# Designing a minibinder for a DUF6980 domain-containing protein

The target is a DUF6980 domain-containing protein from Gammaproteobacteria.

Target sequence: MNCSDFKKYWIEGDINDLDADLQEKVLDHFHSCEACSDAALAATLENRGVKVCDYPCVHMAQYAEFYCEQHPDAKDCHDAVIHYDEVFDEYSIPHGDGASQMTIKNCPWCGTKLPASKRDLWFSKLESLGFDDPWDQEIPKEFKSKLWRQHS

Starting binder sequence: NELEELEEEIKELEREVLKFLKHRPDPESQKVLRFFLRQLERFLQFVKFLKKNKNFKEEVKQKQIKKISPKLKVIKAILEIIKKKN

This is the structural model for those sequences.
């Protein structure tokens, strides 16, 4: 089975309509082809309204848009193995108990270079606006989300 | 059930592999760990797919599950070797 057939049966079609022999061939391709397994993940995310192209890779899109019914905050969910901070555009691996984090520079799955943290820029911009202790001051609302770094 | 237990086992291994990677092991260990991470991602995606597709042919489902369990045992064994090396 080639990648074109996989796309036809898994991504564009319904695998449940296939006989057992063809289902097995589609699944064998899924396990052996990283490009097709990534495409399948991207299709799943796109079907839920995620714009995968807005992220460095499909793996980071999955965790930046992470959702758990039982944990509204992804930081409380053990299934969220990557944390994303939209304020700083920062991807990290949680440390042990989730209290500390290790910022990553490359996707652990595909190696794609991730954006540099915007943390230092955030502090610098707030200082230039007169906020020299932003944790103890009432800062502008756009600095509490990704809006401060989107030039509108 | 069997799929839920398998899913949790895969997730635990994924967390463990990421934990070793952030400790920056030797270059050869890093290559092996990243290879396992890719395998675990595909296994997790597949198990989640099986849970959502209840009309899936049972014989194909069982055959695929039987392929995953031995590979998880190999990943666990090699993680223990890497752990002892560091």
């Amino acid at each position: 089975m080639n990648c074109s057939d996989f796309k036809k049966y898994w991504i564009e079609g319904d695998i449940n309509d296939l006989d057992a022999d063809l289902q097995e061939k589609v699944l064998d391709h899924f396990h052996s082809c990283e490009a097709c397994s990534d495409a399948a993940l991207a299709a799943t995310l796109e079907n839920r309204g995620v714009k995968v192209c807005d992220y460095p890779c499909v793996h980071m899109a999955q965790y930046a848009e992470f959702y758990c019914e039982q944990h509204p905050d992804a930081k409380d969910c053990h299934d969220a193995v990557i944390h994303y901070d939209e304020v700083f555009d920062e991807y990290s691996i949680p440390h042990g108990d989730g209290a500390s984090q290790m910022t990553i520079k490359n996707c652990p799955w595909c190696g794609t270079k991730l954006p540099a943290s915007k943390r230092d820029l955030w502090f610098s911009k707030l200082e230039s606006l007169g906020f020299d202790d932003p944790w103890d001051q009432e800062i502008p609302k756009e600095f509490k989300s990704k809006l401060w770094r989107q030039h509108s | 059930n069997e799929l839920e237990e398998l899913e949790e086992e895969i997730k635990e291994l994924e967390r463990e592999v990421l934990k070793f990677l952030k400790h920056r092991p030797d270059p050869e260990s890093q290559k092996v760990l990243r290879f396992f991470l890719r395998q675990l991602e595909r296994f997790l995606q597949f198990v989640k797919f099986l849970k959502k597709n209840k009309n899936f042919k049972e014989e194909v489902k069982q055959k695929q599950i039987k392929k995953i369990s031995p590979k998880l045992k190999v990943i666990k064994a090699i993680l223990e070797i890497i752990k002892k090396k560091n």

Every structure and binding effect described here is computed, and none has been measured.

## Helix contacts and the loop between helices 2 and 3

Round 1. What happens when the binder takes p.Leu37Ala in helix 2 and p.Val60Tyr in helix 3?

Result: Predicted binding is greatly reduced, so the starting design remains the reference, the best so far. Leu37 originally rests against target Pro108 and Trp109, and Val60 against target Ala20 and Gln23. Alanine may leave a gap and tyrosine may crowd its site, but the variant cannot be placed reliably enough to tell.

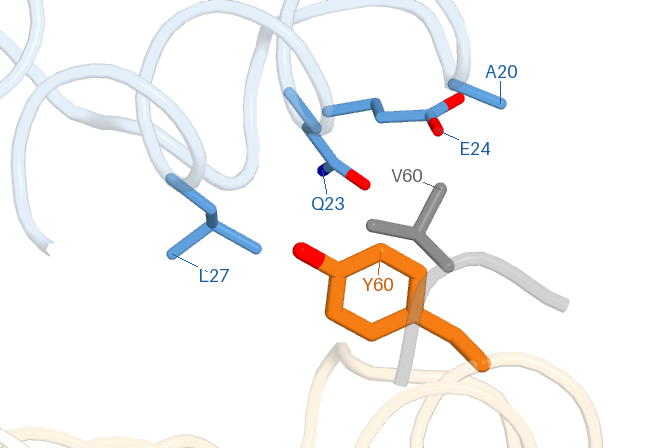
Binder p.Val60Tyr, overlaid on the earlier pose near target Ala20, Gln23, Glu24 and Leu27, with the old side chain gray, the new one orange and target residues blue. Each close-up shows one of several predicted models, with close polar atoms joined by dashes; a bond that most other predictions lack is treated as absent in the text.

Round 2. How do p.Lys22Ile in helix 1 and the loop replacements p.Asn55Met and p.Phe56Leu fare?

Result: Predicted binding is unchanged, and the reference stays. Ile22 keeps lysine's packing against target Ile93 and Met102 but cannot hydrogen-bond to Pro94. Met55 meets target Asn16 more closely, while Leu56 gives up target Leu27 and gains a backbone hydrogen bond to Asn16.

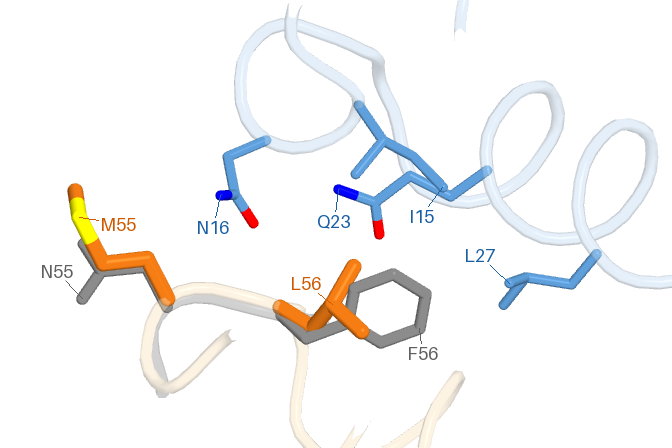
Binder p.Phe56Leu and p.Asn55Met beside target Ile15, Asn16, Gln23 and Leu27.

Round 3. What about p.Lys19Gln in helix 1 with p.Phe46Met in helix 2?

Result: The pair is predicted to be helpful and joins the reference. Lys19 has no lasting contact, whereas Gln19 hydrogen-bonds to the target backbone at Pro94 and Gly96. Met46 keeps phenylalanine's contacts with target Leu27 and His31 and adds Trp10 and Phe30, perhaps because a flexible chain fits better among these rings. Either replacement could explain the gain.

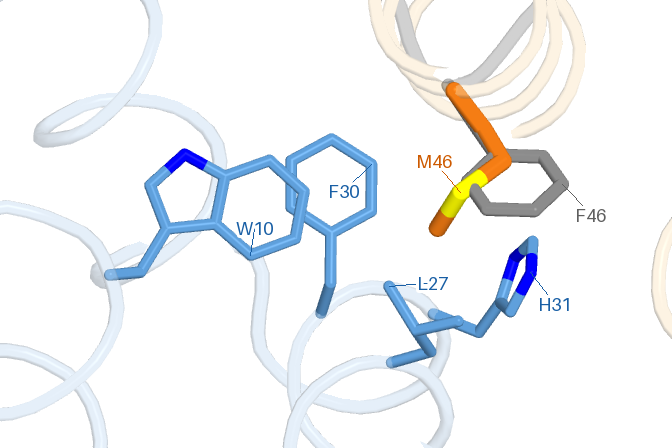
Binder p.Phe46Met among target Trp10, Leu27, Phe30 and His31.

Round 4. What comes of p.His23Phe in helix 1 alongside p.Asn55Gly and p.Phe56Ile in the loop?

Result: Predicted binding is improved, and all three are carried forward. Asn55 only grazes target Asn16, but the Gly55 backbone hydrogen-bonds to both Asn16 and Gln23. Glycine's flexibility may let the loop settle closer, though its effect is not isolated. Ile56 preserves packing against target Ile15 and Gln23, and binder position 23 has no steady contact before or after.

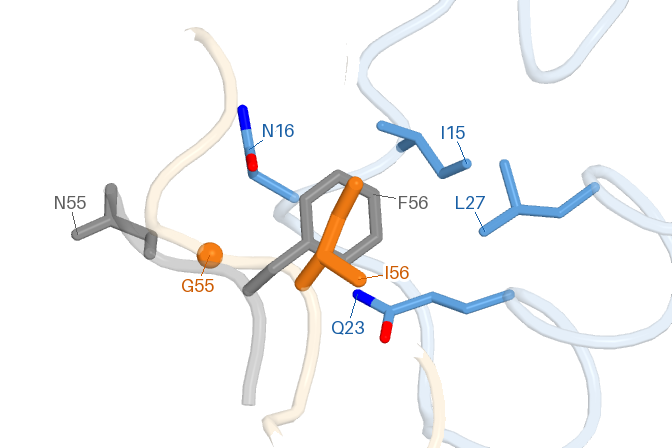
Binder p.Phe56Ile and p.Asn55Gly near target Ile15, Asn16, Gln23 and Leu27.

## The charged contacts

Round 5. How does the binder respond to p.Glu8Ser and p.Leu21Gly in helix 1 with p.Arg38Met in helix 2?

Result: The set is predicted to be harmless, but is not adopted. Arg38 forms salt bridges with target Glu34 and Asp38. Met38 loses these yet packs against target Glu34, His59 and Trp109, suggesting that a long neutral chain can suffice. Binder positions 8 and 21 make no stable contact either way.

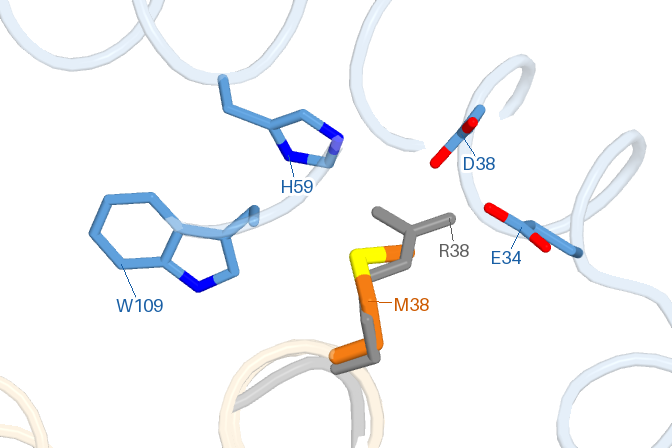
Binder p.Arg38Met with target Glu34, Asp38, His59 and Trp109.

Round 6. Does pairing p.Leu21Ser with p.Lys63Arg in helix 3 matter?

Result: Predicted binding is unchanged, so neither is kept. Arginine retains lysine's positive charge and its salt bridge to target Glu24, while Ser21, like leucine, has no regular partner.

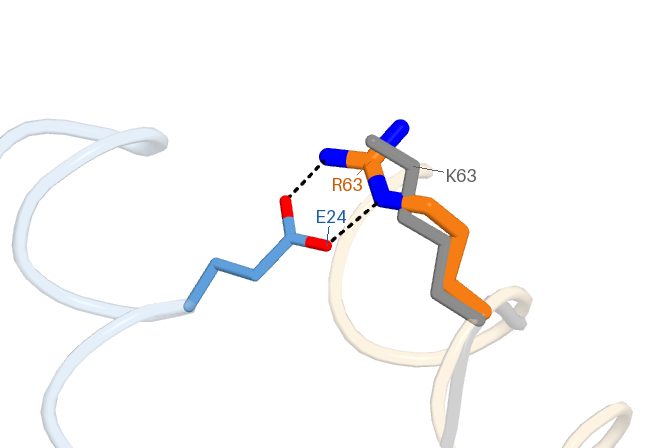
Binder p.Lys63Arg beside target Glu24.

## The surface around target Phe30, Trp109 and Met102

Round 7. What if p.Lys63Arg comes with p.Gln45Met in helix 2?

Result: This pair is predicted to be harmless, and the reference stands. Met45 covers target Phe30 and Leu41 as glutamine does, and also reaches Ala40. Arg63 again pairs with target Glu24.

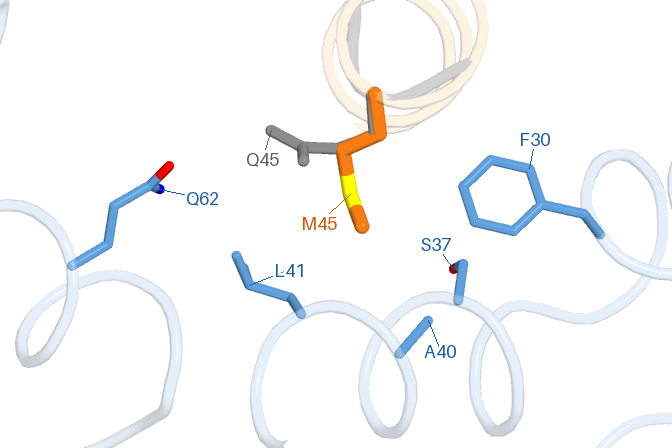
Binder p.Gln45Met near target Phe30, Ser37, Ala40, Leu41 and Gln62.

Round 8. What do p.Glu14Tyr in helix 1 and p.Phe49Leu in helix 2 do together?

Result: They are predicted to be strongly harmful and are dropped. Tyr14 keeps glutamate's packing on target Trp109, adds Val81, and hydrogen-bonds to Tyr63 and Trp109. However, Phe49 spans target Trp10, Ile15 and Leu27, whereas Leu49 reaches only Trp10, a contact that binder Met46 now loses. Poorer filling of this hydrophobic patch is a plausible cause, though tyrosine may share responsibility.

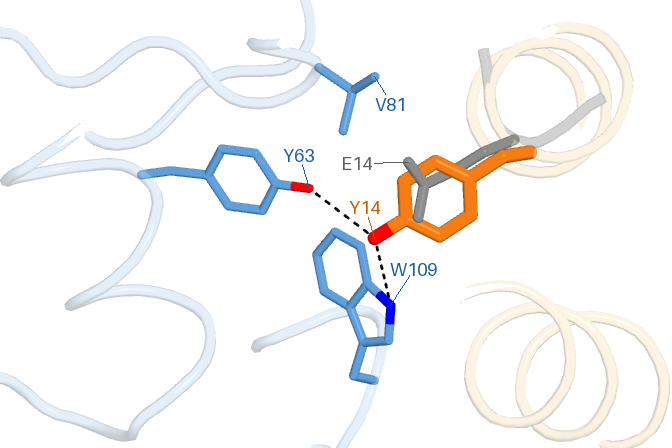
Binder p.Glu14Tyr beside target Tyr63, Val81 and Trp109.

Round 9. How do p.Leu18Ile and p.Lys22Leu in helix 1 fare with p.Arg24Ile just beyond it?

Result: With predicted binding unchanged, the reference holds. Ile18 retains target Val81, Ile93 and Trp109 but loses Pro108. Leu22 keeps the packing against target Ile93 and Met102 without lysine's hydrogen bonds to the Pro94 and Ser100 backbone. Ile24 gives up only a faint touch on target Met102.

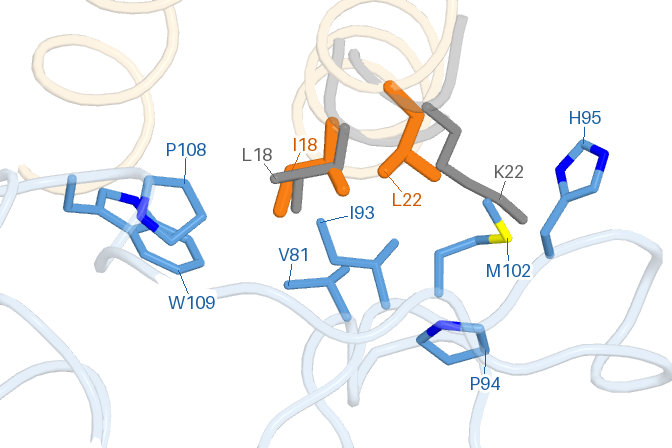
Binder p.Leu18Ile and p.Lys22Leu near target Val81, Ile93, Pro94, Met102, Pro108 and Trp109.

Round 10. What happens when p.Lys22Leu joins p.Glu14Arg and, in helix 2, p.Glu41Asn?

Result: The trio is predicted to be harmless and is set aside. Arg14 trades target Trp109 for Tyr63 and a salt bridge with Asp79. Asn41 removes a negative charge near target Asp38 and hydrogen-bonds to Gln62 and Tyr63 instead of His59. Leu22 packs as before. Losses elsewhere, including binder Arg15's packing on target His78 and Val81, may offset the gains.

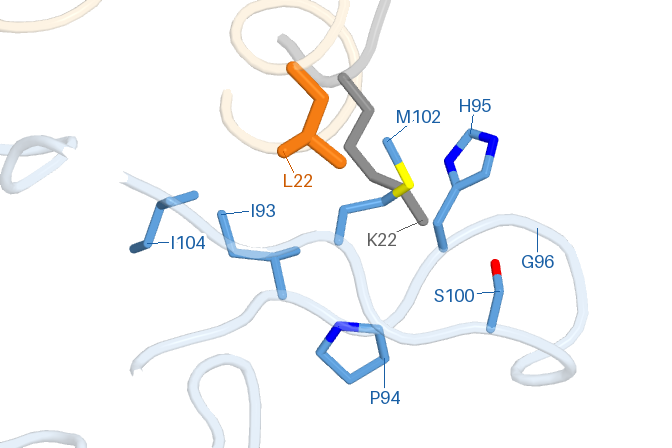
Binder p.Lys22Leu near target Ile93, Pro94, Ser100 and Met102.

Round 11. And if p.Lys22Leu and p.Glu41Asn come with p.Lys63Arg?

Result: Predicted binding is again unchanged, as is the reference. Asn41 packs on target Trp109 without glutamate's hydrogen bond to His59, while Leu22 and Arg63 repeat their earlier contacts. Relieving the repulsion from target Asp38 brings no evident net benefit.

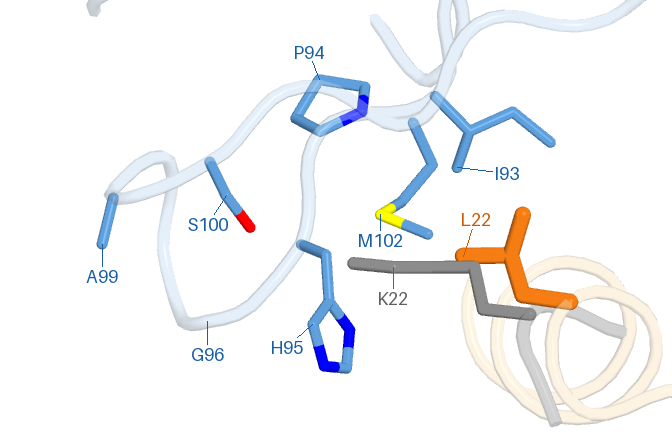
Binder p.Lys22Leu beside target Ile93, Pro94, His95 and Met102.

Round 12. What about combining p.Glu41Asn, p.Gln45Met and p.Lys63Arg?

Result: These are predicted to be harmless, and none is retained. Asn41 leaves target His59 and Trp109 for Gln62 and Tyr63, so its placement seems to vary between designs. Met45 and Arg63 keep the partners of the residues they replace.

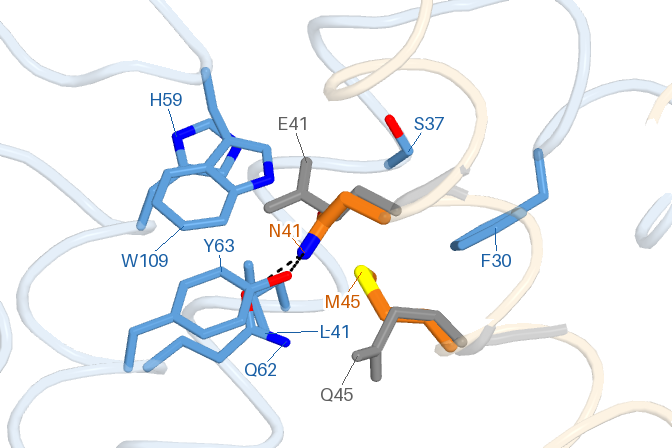
Binder p.Glu41Asn and p.Gln45Met near target Phe30, Leu41, His59, Gln62, Tyr63 and Trp109.

Round 13. What follows from p.Glu14Gln with the helix 2 replacements p.Arg42Lys and p.Phe43His?

Result: Predicted binding is unchanged, and the reference remains. Lys42 still packs on target Phe30 and Ser37 but lacks arginine's salt bridge to Glu34. Gln14 and His43 loosen the contacts with target Trp109 and His31, respectively, suggesting that these have some slack.

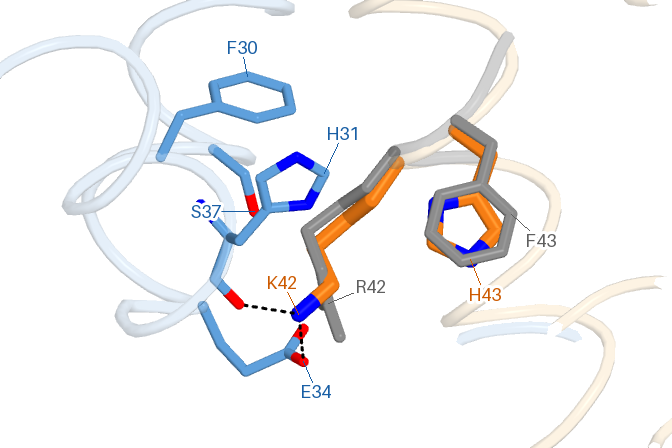
Binder p.Arg42Lys and p.Phe43His with target Phe30, His31, Glu34 and Ser37.

Round 14. How do p.Glu14Arg and p.Glu41Asn behave on their own?

Result: The two are predicted to be harmless and go no further. Arg14 forms a salt bridge with target Asp79 while binder Lys11 loses its own, so the bridge may simply change hands. Asn41 hydrogen-bonds to target Trp109 rather than His59.

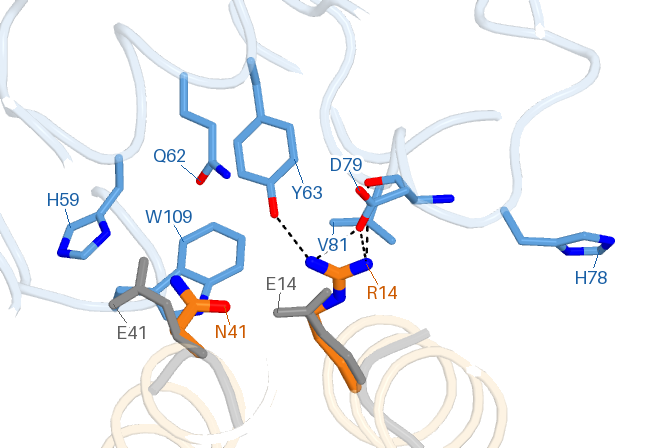
Binder p.Glu14Arg and p.Glu41Asn near target His59, Tyr63, Asp79, Val81 and Trp109.

Round 15. What is the effect of p.Glu14Met, p.Lys22Leu and p.Gln45Phe?

Result: They leave predicted binding unchanged and are not kept. Met14 adds target Tyr63 to its Trp109 contact, Leu22 again keeps only its packing, and Phe45 extends beyond target Phe30 and Leu41 to Trp10, Ala40 and Thr44. The contacts do not explain why this wider coverage brings no gain.

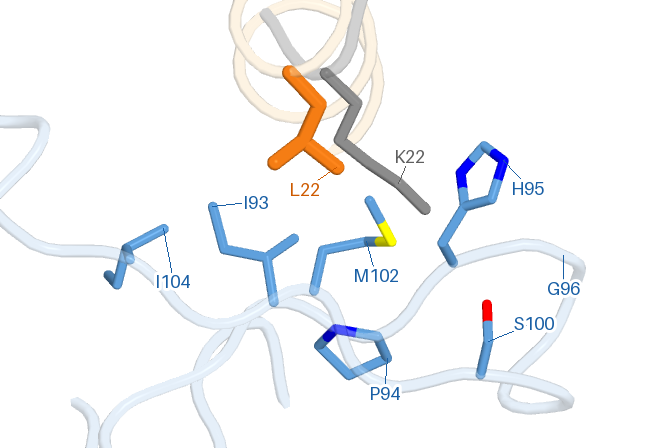
Binder p.Lys22Leu near target Ile93, Pro94, Gly96, Ser100 and Met102.

## The binder loop and its flanking helices

Round 16. What happens with p.Leu50Ala in helix 2, p.Gly55Arg in the loop and p.Gln64Val in helix 3?

Result: Predicted binding is sharply reduced, and the set is discarded. Arg55 gains a salt bridge with target Asp17 but loses glycine's backbone hydrogen bonds. Val64 cannot make glutamine's hydrogen bonds to target Asp28 and His31, and only brushes Leu27, which Ala50 no longer contacts steadily. These losses probably outweigh the new bridge, but no single culprit is established.

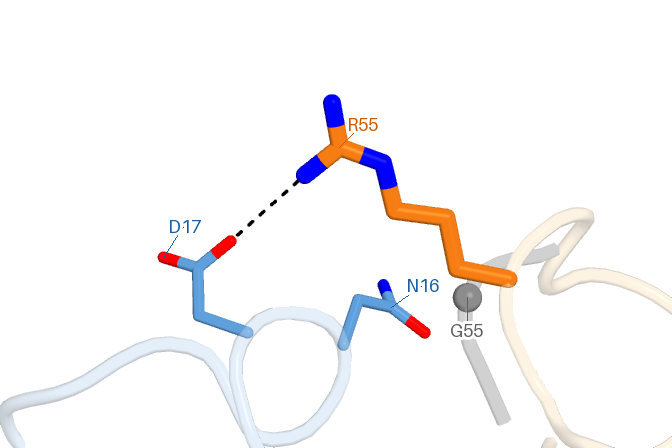
Binder p.Gly55Arg beside target Asn16 and Asp17.

## What this target wants from a binder

The best design is the round 4 reference, carrying p.Lys19Gln, p.His23Phe, p.Phe46Met, p.Asn55Gly and p.Phe56Ile. Its interface is predicted with confidence.

Final binder sequence: NELEELEEEIKELEREVLQFLKFRPDPESQKVLRFFLRQLERFLQMVKFLKKNKGIKEEVKQKQIKKISPKLKVIKAILEIIKKKN

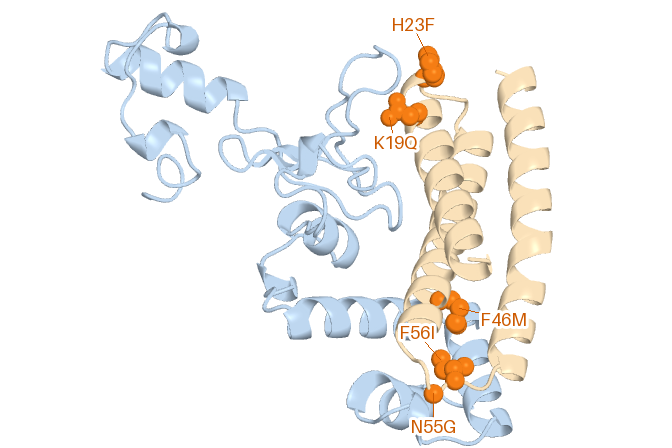
The final complex, with the target pale blue, the binder pale orange and side chains that differ from the start as orange spheres.

The predictions favor filling the hydrophobic patch around target Trp10, Ile15, Leu27 and Phe30 with flexible Met46, aromatic Phe49 and branched Ile56. Binder Leu18 and Leu37 cover the patch around target Pro108, and compact Val60 sits against target Ala20. Around this packing they favor hydrogen bonds from binder Gln19, Gln64 and the Gly55 backbone, with a positive side chain at 63 facing target Glu24.

Binder positions 14, 22, 38, 41 and 45 accept varied chemistry, but extra packing or better charge matching there yields no clear predicted gain. The combinations to avoid shrink Leu37 while enlarging Val60, shrink Phe49 while placing tyrosine at 14, or replace Leu50, Gly55 and Gln64 with alanine, arginine and valine. Because replacements come in groups, these preferences are firmer for the combinations than for any single residue.